Q: A histidine on a target loop lies against the second helix of an 81-residue minibinder. The target is the molybdopterin-dependent catalytic subunit of the DMSO/TMAO reductase YedYZ from Paraburkholderia.

Target sequence: MITCDQLIFIITSEIPGLVHGRDFLAGHPLDAAGNQKEEPFILQWKSTAAREPDVKALIARWPDYESAYAERNARMRRDHLLKQCDWSQGVDVPAALREKYVAYRQALRDVPQQAGFPADITWPQLPEGTAQ

Starting binder: MKTYAEILMEMIIEALDDFEKEYIKNGEKPSKSQLRSILNTFIEQLEVAKEIEDDDYFGYDSDELKTLIEFLEQKKKLYSD

A model of the two together, with the target as the first chain:
């Protein structure tokens, strides 16, 4: 069973340019407790630029997308971590501190080159402990 | 540069504005079940984004994501019996 986010990923991968909310709405039935019990489906297809896909066929292709979905999430996390330490590259940052963060940021940029990427990632650790 | 979470929040906010002003397809009012499902999908997307961005090491925890998730959870309760 896949999530709505995973179905949205498949749809937007197969039909580039579609936006969930604007061009289609996906959902899944909820039980009385609010838990997912069934596969997701298209609640509404709004796009006039593309035909509504066969959702059962898309769900059957999930194994083909599993690695790409993990890659998307890993790259988004890497980009987020880079943004959170952009301050370390300012002109007023002491040189020793800047240099430690240059190494960290390079290790982040190299995450996609790891042999286990995206299934098995070693995330670089921050230099010198906690952020402050 | 905008993060994935920032882009996602903008898209959800736009969709909510349209949702409140217009009926889904053909101007028909959505059922409570449809409304819960749509809101649940938006919450699911935001929870994925939050999981991607959560970082105990940096101490980052997006107040904007939390606030929007909480708002959508309250909105979803309006369509529960």
């Amino acid at each position: 069973m896949i999530t709505c986010d995973q179905l949205i990923f498949i749809i937007t991968s197969e039909i580039p340019g579609l936006v969930h909310g604007r061009d289609f709405l996906a959902g899944h039935p909820l039980d009385a407790a609010g838990n997912q019990k069934e596969e997701p489906f298209i609640l509404q297809w709004k796009s006039t630029a593309a035909r509504e896909p066969d959702v059962k066929a898309l769900i059957a292709r999930w194994p083909d997308y599993e690695s790409a979905y993990a890659e998307r999430n890993a790259r988004m996390r890497r980009d987020h971590l880079l943004k959170q330490c952009d301050w370390s590259q300012g002109v007023d940052v002491p040189a020793a501190l800047r240099e430690k963060y240059v190494a960290y940021r390079q290790a982040l940029r190299d995450v996609p080159q790891q042999a286990g990427f995206p299934a098995d990632i070693t995330w670089p650790q921050l230099p010198e402990g906690t952020a402050q | 540069m905008k993060t994935y979470a920032e882009i996602l929040m903008e898209m959800i906010i736009e969709a909510l504005d349209d949702f409140e002003k217009e009926y889904i397809k053909n101007g028909e009012k959505p059922s409570k079940s449809q409304l819960r499902s749509i809101l649940n999908t938006f919450i699911e997307q935001l929870e994925v984004a939050k999981e991607i961005e959560d970082d105990d090491y940096f101490g980052y925890d997006s107040d904007e994501l939390k606030t929007l998730i909480e708002f959508l959870e309250q909105k979803k309760k309006l369509y529960s019996d």

How are substitutions in the binder judged?

A: Each design is compared with the parent, the best binder so far. All structures and outcomes here come from computation rather than experiment.

Q: What do Y to K at position 4 and T to A at position 41 do?

A: Y4 touches target M76, and T41 hydrogen-bonds to the target's A26 backbone. The pair is predicted to be very damaging. The binder shifts, A41 loses that bond, and K4 nears target K83, probably repelling it.

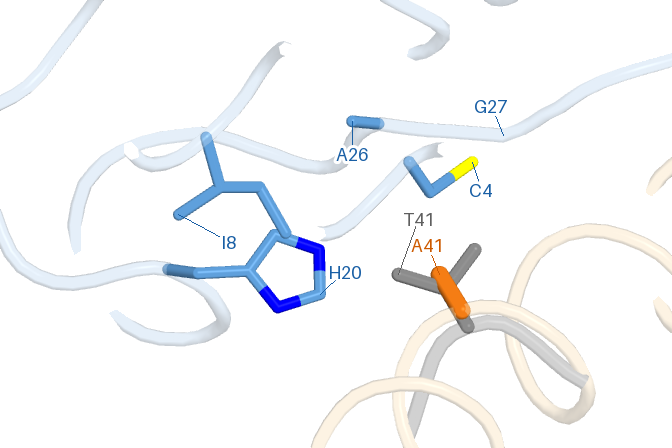
T to A at position 41 near target C4, H20 and A26, with the old side chain gray, the new orange and the target blue. Here and below, any dashes link polar atoms that lie close in one sampled model; the text counts only contacts that most of the models share.

Q: And F to E at position 42 with E to L at position 53?

A: F42 rests against that histidine, target H20, and E53's backbone bonds to target H80. This design is predicted to bind worse. The binder moves, the H80 bond goes, and E42 only grazes H20, perhaps a poor replacement for ring packing.

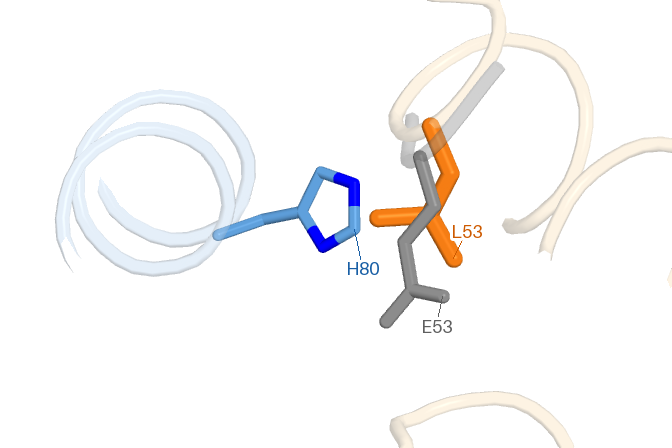
E to L at position 53 beside target H80.

Q: What about I to V at position 52 and Y to G at position 57?

A: I52 meets target N73, M76 and R77; Y57 meets target L126. A much weaker binder is expected. In a shifted pose, V52 keeps its neighbors but loses a backbone bond to R77, and G57 holds nothing. Either loss could matter.

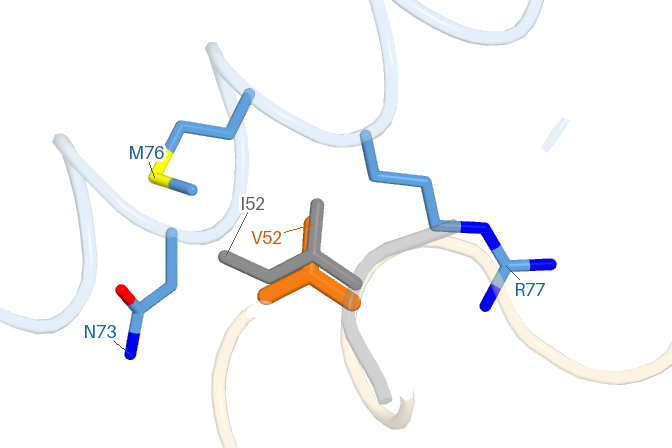
I to V at position 52 among target N73, M76 and R77.

Q: F to G at position 58, with L to S at position 65?

A: F58 nestles among target L81, Y104 and L126; L65 has no lasting target contact. These are expected to hurt. Neither replacement engages the target, so lost hydrophobic packing or a looser binder fold may be responsible.

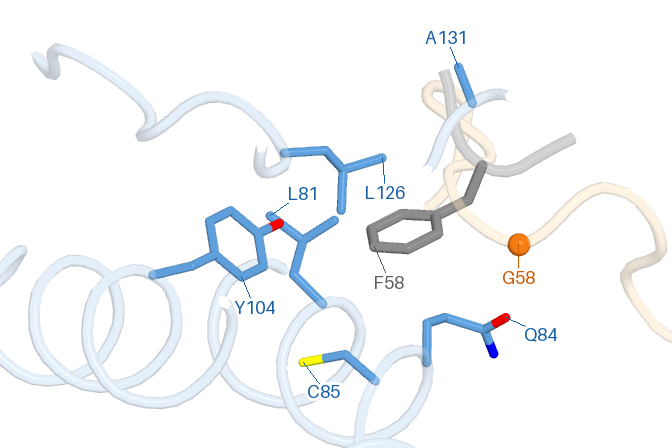
F to G at position 58 near target L81, Y104 and L126.

Q: How do I to V at position 38 and D to Q at position 55 fare?

A: I38 touches target L25, while D55 skims target R77 and L81. The pair is predicted to be tolerated, without gain, so the parent stays. V38 still reaches L25, and Q55 bonds to R77, though binder F58 leaves L81.

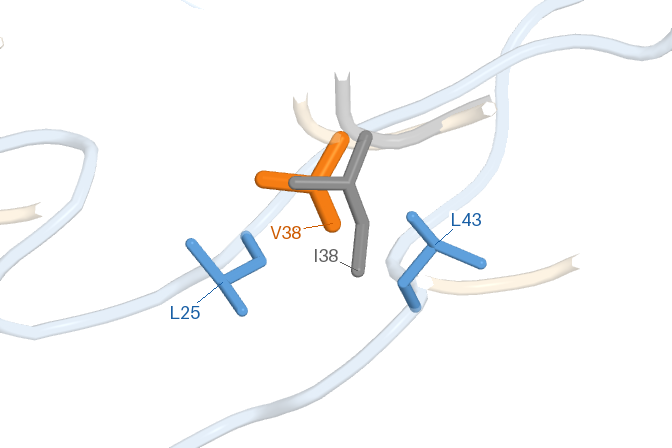
I to V at position 38 beside target L25 and L43.

Q: And T to V at position 41 plus E to I at position 44?

A: T41 bonds to target A26, and E44 to target T3 and the C4 and D5 backbone. Binding is predicted to be far worse. V41 touches target C4 and G27, and I44 target H28, but nonpolar side chains cannot supply those hydrogen bonds, the likely problem.

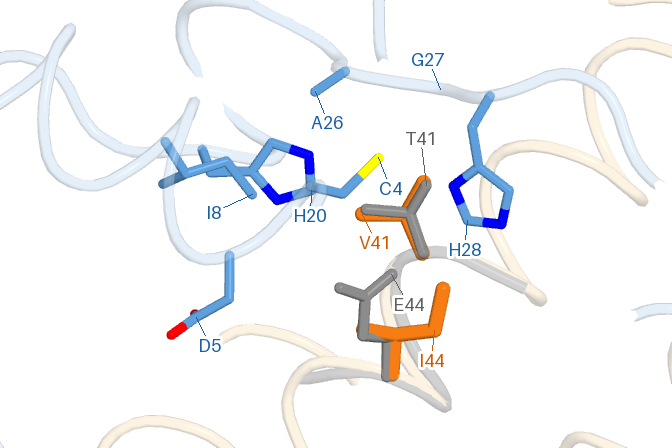
T to V at position 41 and E to I at position 44 near target C4, A26 and H28.

Q: What about E to D at position 44 and E to G at position 53?

A: E44 holds the start of the target helix at C4, and E53 contacts target H80. Together these are expected to hurt badly. No reliable bound arrangement emerges, so contacts cannot explain why.

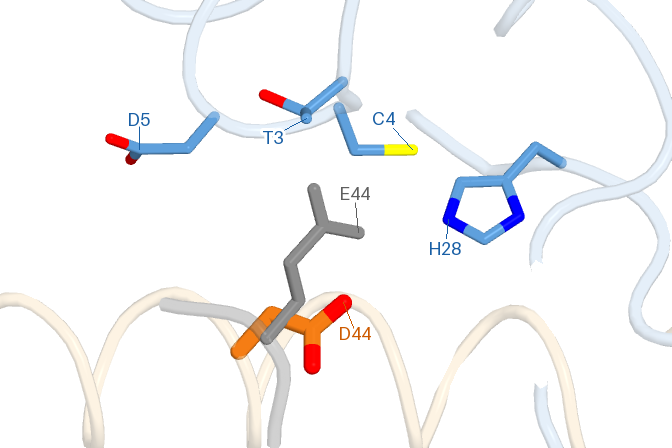
E to D at position 44 near target T3, C4 and D5.

Q: A to N at position 15, with E to Q at position 44?

A: A15 touches target G21, and E44 caps that helix. A weaker binder is expected. N15 keeps G21; Q44 bonds to target C4 and Q36, but not T3 or D5. A neutral amide may suit the helix's partially positive end less well.

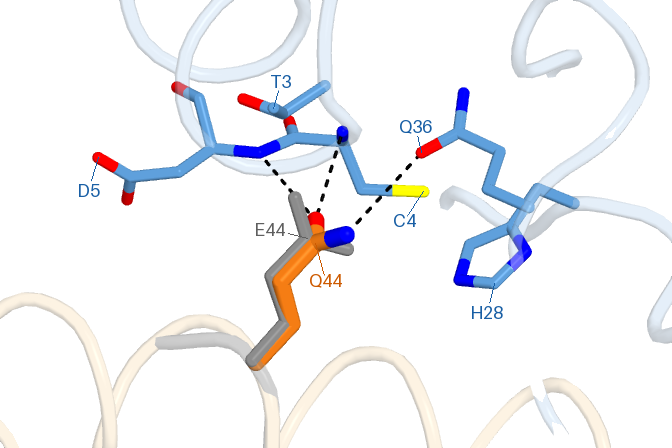
E to Q at position 44 near target C4 and Q36.

Q: What follows from E to L at position 44 and Q to R at position 45?

A: Beside the E44 cap, Q45 touches target I8 and bonds to target H20. The pair is predicted to be severely damaging. The binder cannot be placed with confidence, leaving the cause open.

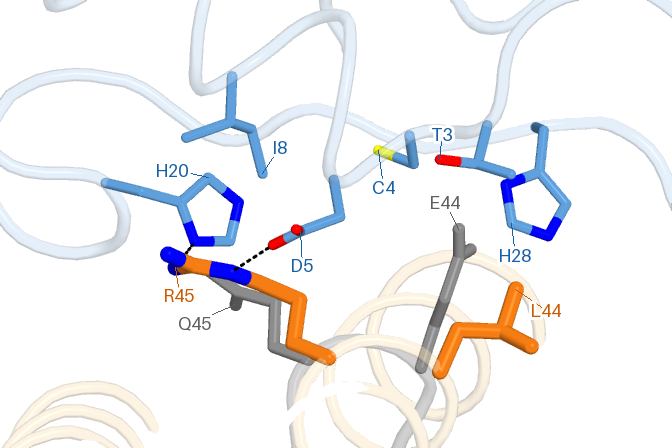
E to L at position 44 and Q to R at position 45 near target D5, I8 and H20.

Q: And E to G at position 53 with L to A at position 65?

A: E53 contacts target H80, and L65 lies outside the interface. These are predicted to be tolerated, and the parent stays. The binder shifts and G53 hardly meets H80, suggesting that contact is dispensable.

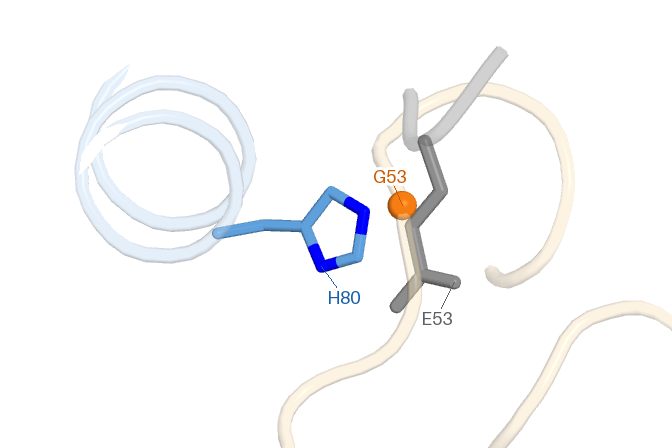
E to G at position 53 beside target H80.

Q: How about T to S at position 41 and Y to H at position 60?

A: T41 sits among target C4, H20 and A26; Y60 touches target Q84. This design is predicted to bind better and becomes the parent. S41 keeps the A26 bond and adds one to H20, while H60 only brushes Q84. Binder S37 and N40 gain bonds to the target's H28 backbone, although E44 loses its cap. A smaller hydroxyl residue may seat the helix better, but neither substitution is isolated.

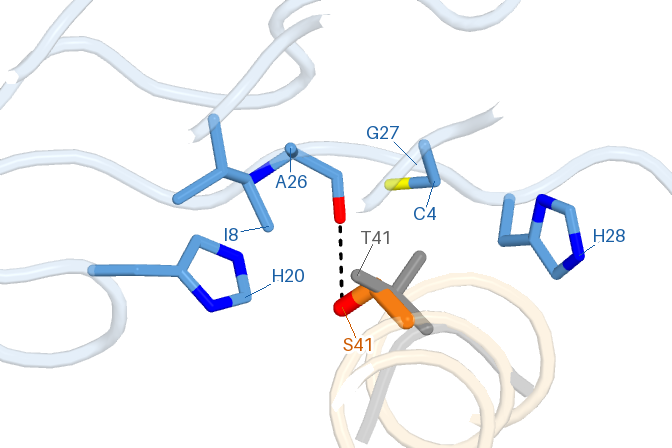
T to S at position 41 near target H20, A26 and H28.

Q: S to Q at position 37, plus E to D at position 44?

A: S37 bonds to the target's H28 backbone, and E44 now touches target D5 and H28. The pair is expected to hurt. Q37 rests on target H28 and F41, and D44 bonds to target C4. Losing the bonds at position 37 may contribute.

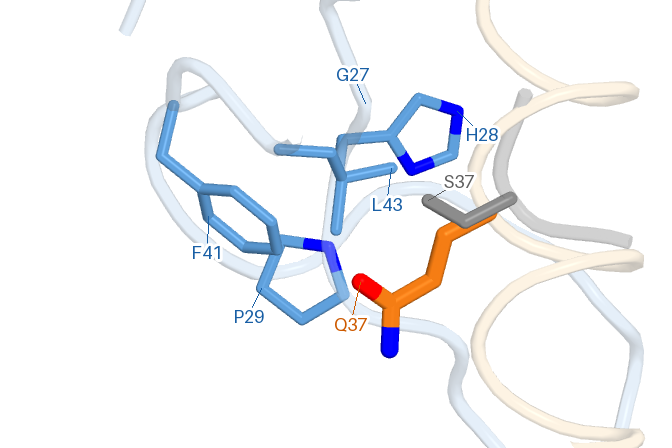
S to Q at position 37 near target H28 and F41.

Q: What do F to V at position 42 and D to E at position 55 do?

A: F42 covers target H20 and G21, and D55 forms a salt bridge with target R77. A far weaker binder is expected. E55 keeps the bridge, but V42 loses contact and two bonds to target H28 go, pointing tentatively to the missing ring.

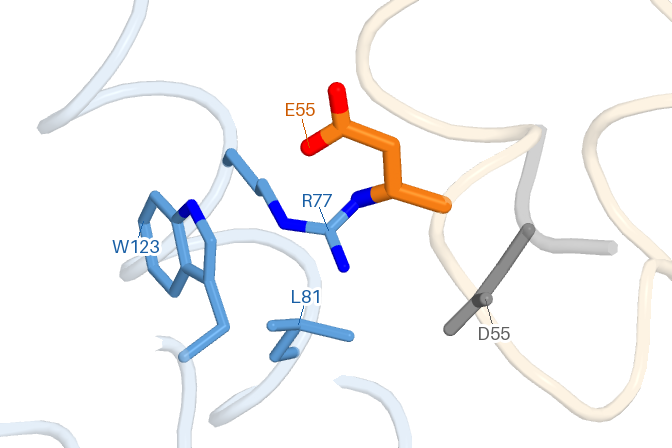
D to E at position 55 near target R77 and L81.

Q: And Q to E at position 45 with I to Y at position 52?

A: Q45 contacts target I8 and H20; I52 contacts target N73, M76 and R77. This design is predicted to bind much worse. Both keep those neighbors in a shifted pose, but Y52 loses the R77 bond, and E45 probably repels nearby target D5.

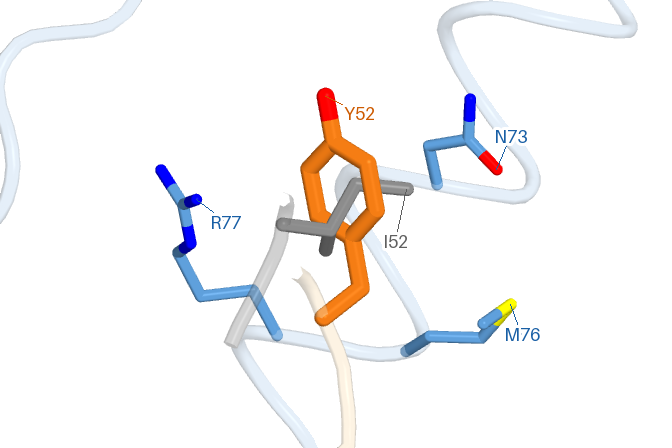
I to Y at position 52 among target N73, M76 and R77.

Q: What about E to P at position 22 and I to V at position 38?

A: E22 grazes target K46, and I38 touches target L25 and L43. The pair is predicted to be advantageous, and both carry forward. V38 keeps its partners, P22's backbone bonds to target Q44, and binder D18 and Y23 engage K46 and L43, respectively. Since V38 appears in an earlier neutral pair, proline shaping the loop is the likelier cause.

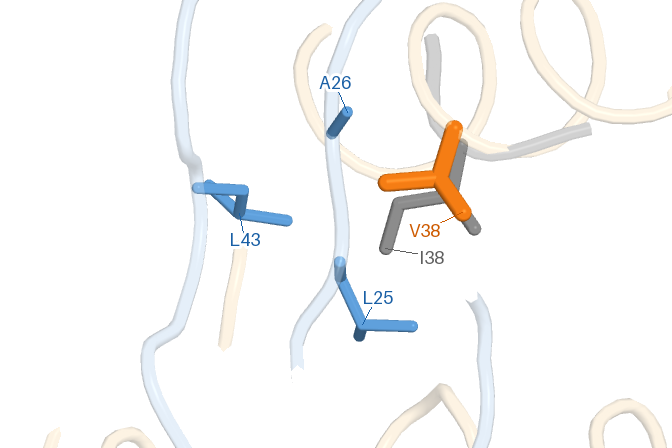
I to V at position 38 near target L25, A26 and L43.

Q: P to D at position 22, with Q to E at position 45?

A: P22 bonds to target Q44, and Q45 to target H20. These are expected to hurt greatly. D22 loses its bond and the neighboring gains vanish, while E45 again sits near target D5. A looser loop and repulsion are both plausible.

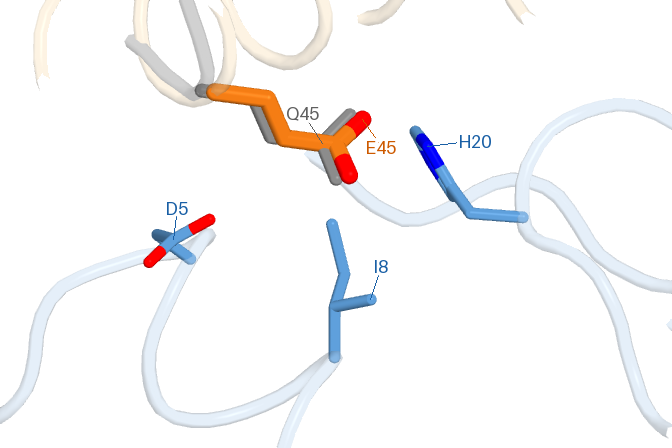
Q to E at position 45 near target D5, I8 and H20.

Q: How do S to W at position 37 and N to L at position 40 fare?

A: Both old residues bond to the target's H28 backbone. The pair is predicted to be highly damaging. W37 leans on target P29 and F41, and L40 on target L30, but both bonds disappear, perhaps because added bulk prevents a close approach.

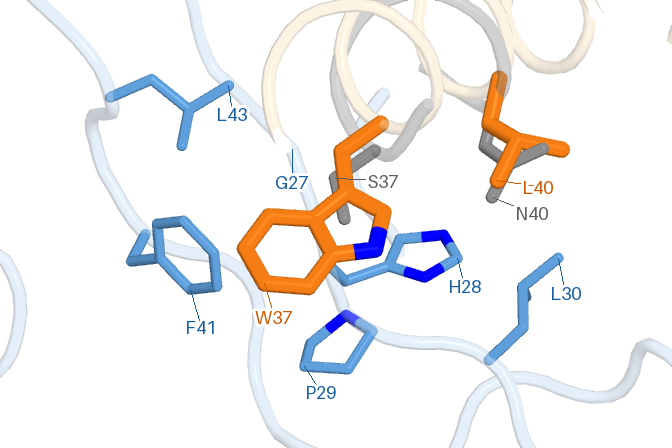
S to W at position 37 and N to L at position 40 near target H28, P29, L30 and F41.

Q: Which design comes out best?

A: The one carrying P22, V38, S41 and H60, which is expected to be a stronger binder than the start and has a confidently predicted interface: MKTYAEILMEMIIEALDDFEKPYIKNGEKPSKSQLRSVLNSFIEQLEVAKEIEDDDYFGHDSDELKTLIEFLEQKKKLYSD

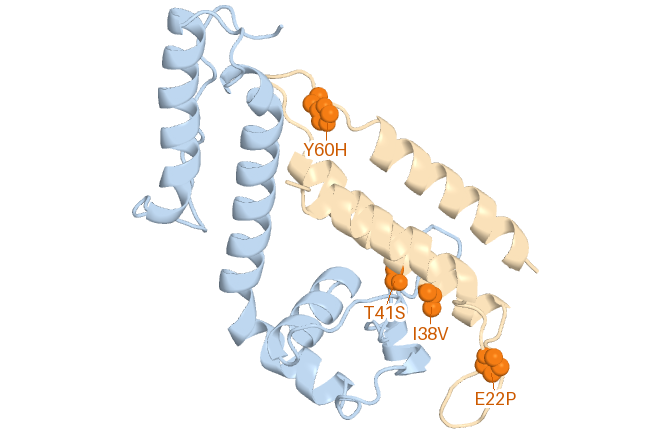
The final complex, target pale blue and binder pale orange, with substituted side chains as orange spheres.

Q: What does this target want from a binder?

A: The predictions favor a closely seated, hydrogen-bonding second helix. That means compact, polar S37 and N40 along the target's H28 backbone, a small hydroxyl at position 41 for target H20 and A26, glutamate at 44 by target C4, and neutral glutamine at 45.

They also favor hydrophobic support: an aromatic ring at 42 against target H20, valine or isoleucine at 38 on target L25, isoleucine at 52 by target M76, and aromatics at 57 and 58 near target L126. Proline appears to suit loop position 22, while 53 seems forgiving.

Because the substitutions come in pairs, these preferences are inferences. The predictions disfavor bulk at 37, nonpolar replacements at 41 and 44, stripping those aromatic rings, and like charges beside target D5 or K83.